# Reshaping a minibinder against a fasciclin domain-containing protein

The starting design was a helical minibinder of 63 residues, set against a fasciclin domain-containing protein from Flavobacteriaceae.

Target sequence: MRFFVPHLAFLTFLWTISMVGQGPNSDVENELLAIGFEESILSNTLNLTDHATLYSAIKAADLDNILAFDGPFTVFAPSDKAFNILFENTGSNLLKTENKSDLQALLRYHIIAGKFTASSILKALCRGNGTATFMTIQGEALTATIQGIDIVLTDSFGNSAKITTADTNRCNGVIHTIDSVILPKKMNYLP

Starting binder sequence: MTDEERFDELADKFKDATPTDEEFEWFFDNSDRLMKKKGKTKKERYDFLRKAAPKRLKAKAKQ

Two binder helices formed the interface. Helix 2 lay against the target helix spanning A118 to R127, where it packed F28 and formed salt bridges through E25 and D29. Helix 3 reached across that target helix and the neighbouring strands and loops, placing its Y46 among target A118, I151, I163 and A166.

Every structure and binding outcome described here was computed, not measured. Each step modified the best design so far, called the parent.

## Step 1: Y46K/P54S

The Y46K/P54S mutant was classified as neutral for predicted affinity. In helix 3, K46 gave up the tyrosine's hydrophobic packing for a salt bridge with target D167 and a hydrogen bond to the A166 backbone. S54 traded contact with target I149 for a hydrogen bond to the G148 backbone, while binder F28 lost its hydrogen bond to target S119. The new polar contacts may have offset the losses, but the two changes could not be judged separately. Neither was kept.

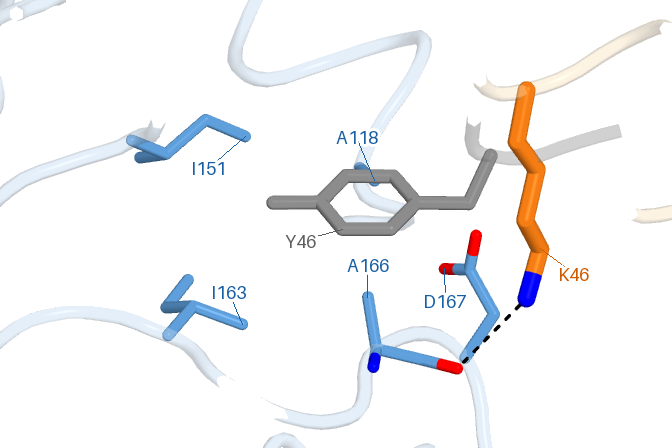
Y46K beside target A118, I151, I163, A166 and D167, with the old side chain gray, the new one orange and target residues blue. Throughout, dashed lines are the polar contacts of just the one model drawn; the text counts only contacts that most of the models share.

## Step 2: S31A

With S31A in place, the design was predicted to bind better, and it became the parent. The serine in helix 2 had only grazed target S119, and alanine made no lasting contact, so contacts did not explain the gain. Alanine's greater preference for helices may have contributed.

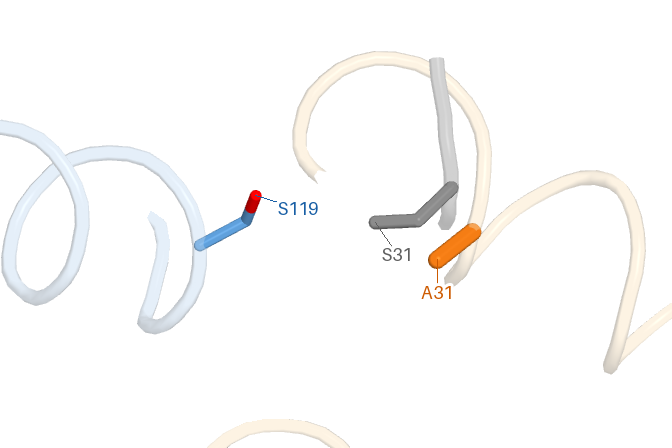
S31A beside target S119.

## Step 3: E25D/P54A

The outcome of E25D/P54A was a large gain in predicted binding, and both changes were carried forward. In helix 2, E25 had formed salt bridges with target K123 and R127, whereas the shorter D25 simply rested against K123. A54 touched target I149, as proline had. Binder Y46 and R50 gained hydrogen bonds to the target backbone at I163 and I149, respectively. Removing a proline may have let helix 3 settle more favorably, although neither change was tested alone.

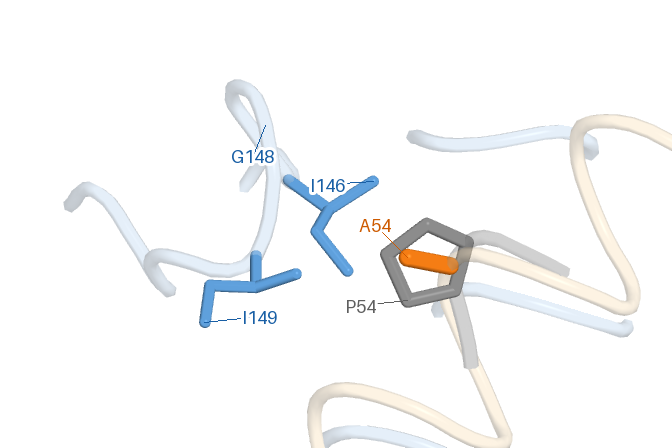
P54A beside target I146, G148 and I149.

## Step 4: D12E

D12E was classed as neutral in modelled affinity and was not retained. Neither acidic side chain made steady contact with the target from this position in helix 1.

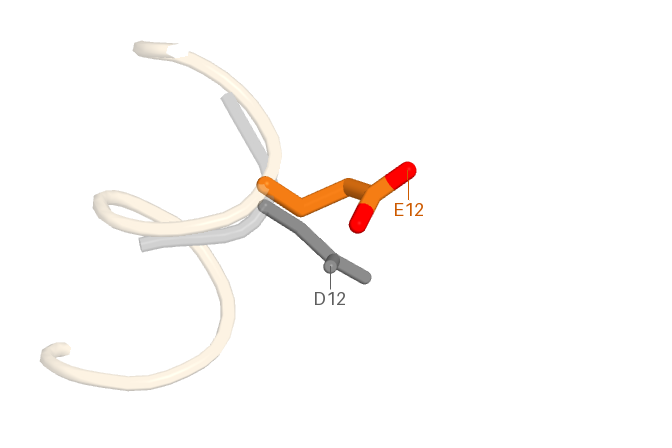
D12E, with no target residue near enough to show.

## Step 5: F28T

With F28T, the binder was expected to bind worse, so F28 stayed. Its ring had lain against target S119, L122 and K123. Threonine preserved the backbone hydrogen bond to S119 but none of that packing, and binder Y46 lost its hydrogen bond to target I163. A new salt bridge between binder D21 and target R127 apparently could not compensate. Threonine was probably too small to cover the leucine and the hydrocarbon part of the lysine.

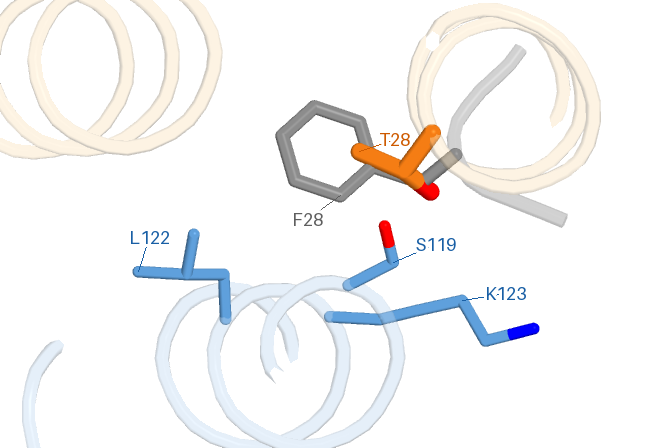
F28T beside target S119, L122 and K123.

## Step 6: K43E

K43E brought no real change in computed binding, and the parent stood. Neither residue engaged the target from this helix 3 position. The hydrogen bond from binder Y46 to target I163 disappeared again, suggesting that it mattered little by itself.

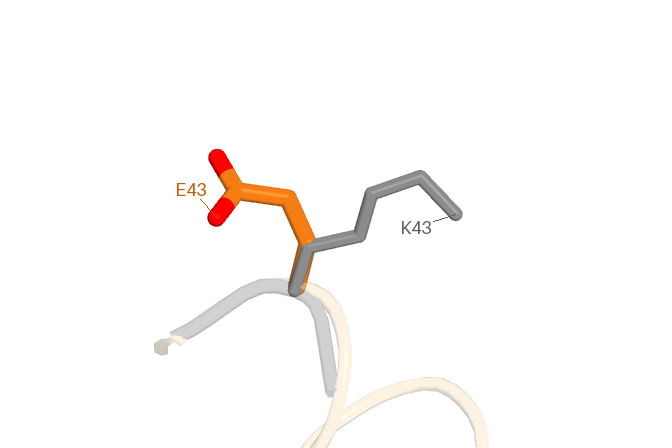
K43E, with no target residue close enough to appear.

## Step 7: Y46L

The Y46L mutant was predicted to have reduced affinity and was discarded. Tyrosine had reached target A118, I151, I163 and A166, but leucine reached only A166. The hydrogen bond to I163 was lost, as was one between binder K42 and target T168. Leucine probably covered too little of this hydrophobic patch, and it offered none of the polar contacts that lysine had made in step 1.

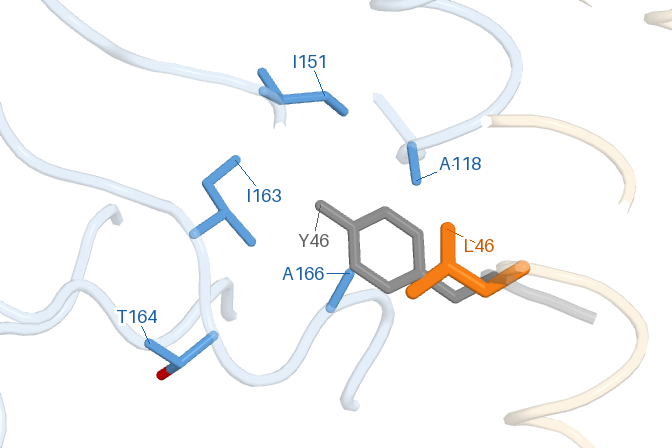
Y46L beside target A118, I151, I163, T164 and A166.

## Step 8: K51E

Carrying K51E, the binder was predicted to bind about as well as the parent, which was retained. The lysine in helix 3 had leaned on target I149, while glutamate only brushed it. That contact therefore seemed dispensable.

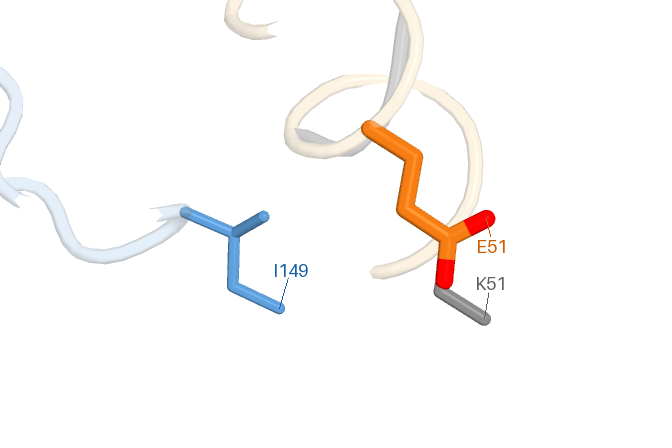
K51E beside target I149.

## Step 9: K42I/Y46F

The result of K42I/Y46F was essentially unchanged predicted binding, and the pair was not adopted. F46 kept the packing against target A118, I151, I163 and A166 without the hydrogen bond to I163. I42 lost the hydrogen bond to target T168 and only skimmed A166 and D167, while binder K51 came away from target I149. Together with step 7, this suggested that the ring at position 46 mattered more than its hydroxyl, though the accompanying change left some doubt.

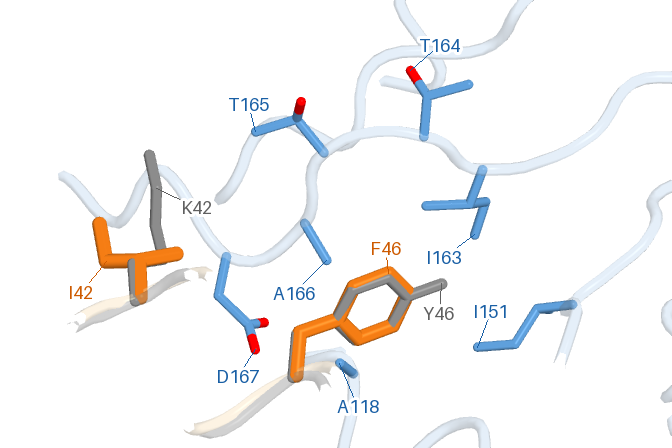
Y46F and K42I beside target A118, I151 and I163 through D167.

## Step 10: A53M

A53M was classified as lowering predicted affinity and was dropped. In helix 3, alanine had touched target L122, and methionine extended to C126 and I146 as well. However, binder D25 lost its packing against target K123, and binder R56 lost contact with target C126. Binder D32 also left the vicinity of the like-charged target D167. The bulkier side chain may have wedged the surfaces apart, adding local contacts at the expense of others.

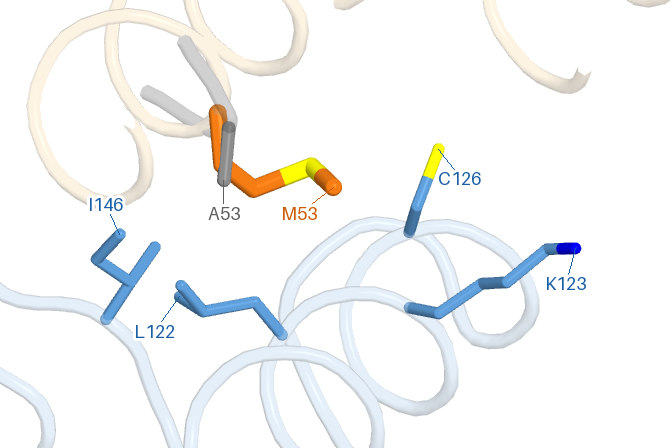
A53M beside target L122, K123, C126 and I146.

## Step 11: F24E

With F24E in helix 2, the design was modelled as binding better and became the parent. Glutamate touched target C126, as phenylalanine had. Binder F28 shifted its packing from target S119 to C126, binder L57 gained target L125, and binder K60 formed a hydrogen bond to the C126 backbone. Binder Y46 lost its hydrogen bond to target I163. A closer fit around C126 may have explained the gain. Negative charge might also have suited nearby target R127, although E24 formed no salt bridge.

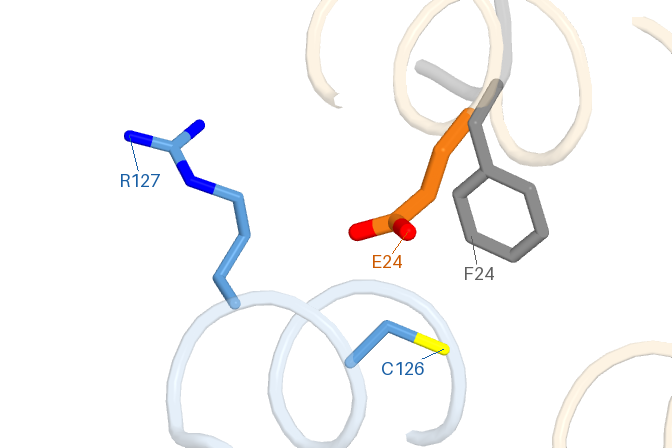
F24E beside target C126 and R127.

## Step 12: K43E

On the new parent, K43E again produced no appreciable change in predicted binding and was set aside. Position 43 still had no steady target contact with either charge.

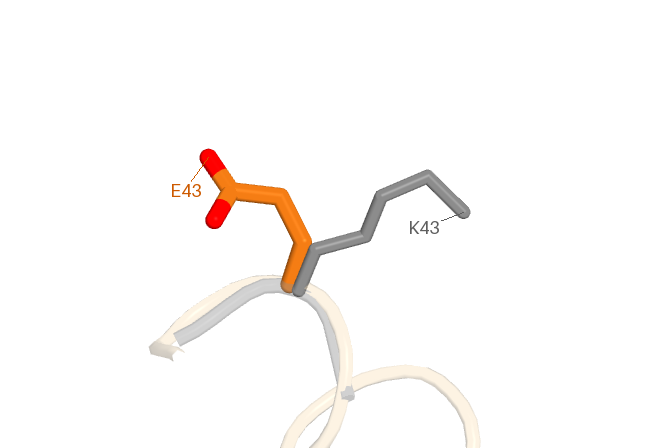
K43E, with no target residue within drawing range.

## Step 13: K36A

K36A was rated neutral for computed affinity and was not carried forward. Neither lysine nor alanine held a contact with the target here, so trimming this helix 2 side chain appeared to cost the interface nothing.

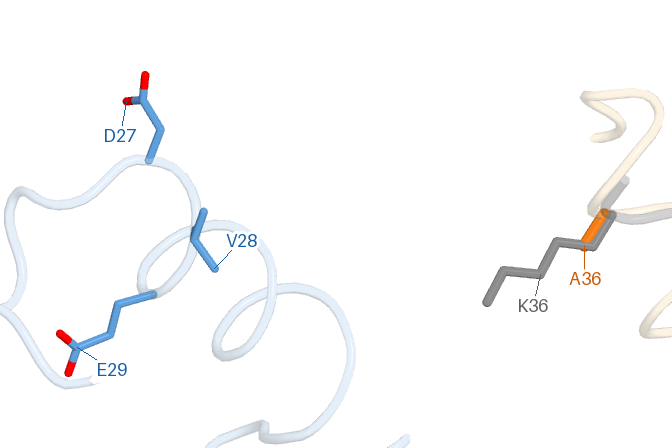
K36A with target D27, V28 and E29.

## Step 14: F48L/K55F

With F48L/K55F in place, binding was expected to stay much the same, and the parent was kept. Both positions belonged to helix 3, but neither made persistent target contact before or after, so the new aromatic ring apparently found no partner.

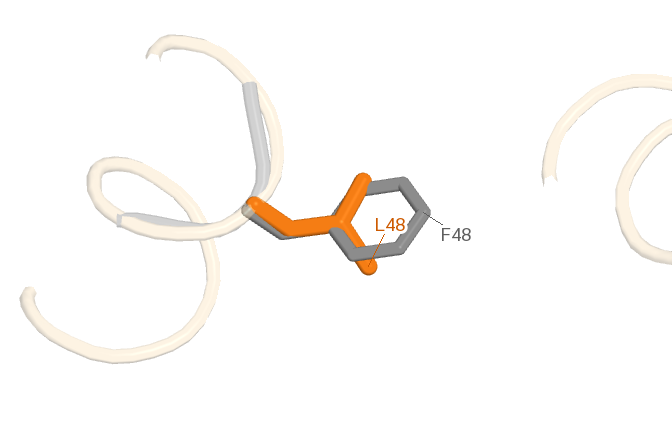
F48L, with no target residue near enough to draw.

## Step 15: D25N

The outcome of D25N was no real shift in predicted binding, so D25 remained. In this parent, D25 did form a salt bridge with target R127. Asparagine replaced it with a hydrogen bond and still packed against target K123, suggesting that a neutral polar group of similar size could serve.

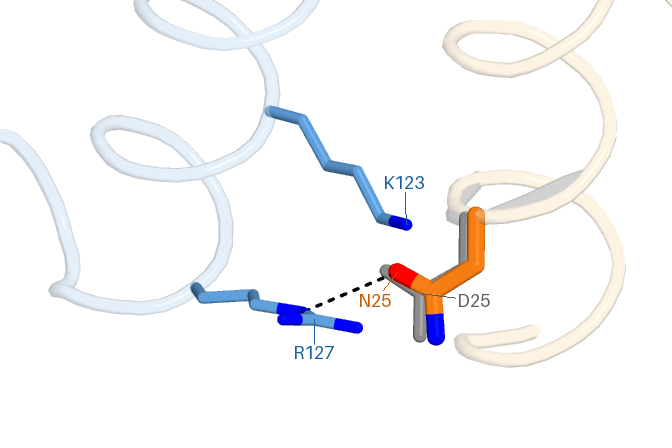
D25N beside target K123 and R127.

## The design with F24E/E25D/S31A/P54A

The best design combined F24E, E25D, S31A and P54A. It was predicted to bind far better than the starting design, and its interface was modelled with confidence.

Final binder sequence: MTDEERFDELADKFKDATPTDEEEDWFFDNADRLMKKKGKTKKERYDFLRKAAAKRLKAKAKQ

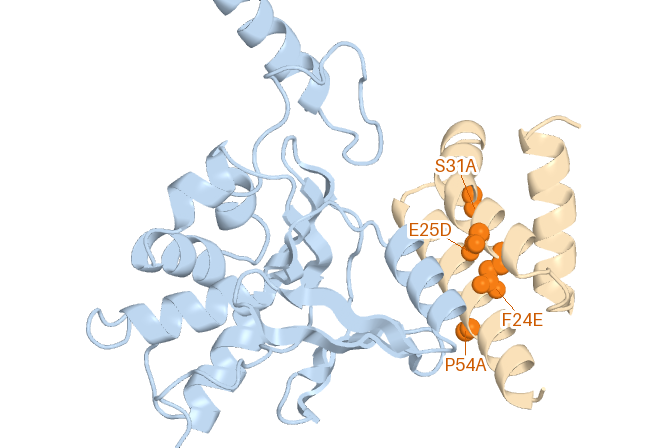
The whole final complex, with the target pale blue, the binder pale orange and side chains that differ from the start as orange spheres.

Against this target, the predictions favored aromatic rings at two binder positions: 28, against target L122, K123 and C126, and 46, against target A118, I151 and A166. Lysine at 46 was tolerated alongside P54S, but brought no gain. Alanine was preferred to methionine at 53 and to serine at 31, and alanine at 54 accompanied D25 in the largest improvement.

Near target K123 and R127, the favored design carried acidic residues at 24, 25 and 29, with asparagine an acceptable substitute at 25. Binder R50 paired with target D150, and binder L57 packed around target L125, C126 and I146, but these two, like D29, were never varied.

The changes to avoid, by these predictions, were swapping either ring for a smaller side chain that added no new contact, as in F28T and Y46L, and crowding position 53. Changes at binder positions 12, 36, 43, 48 and 55, which lacked steady target contact, offered no predicted benefit.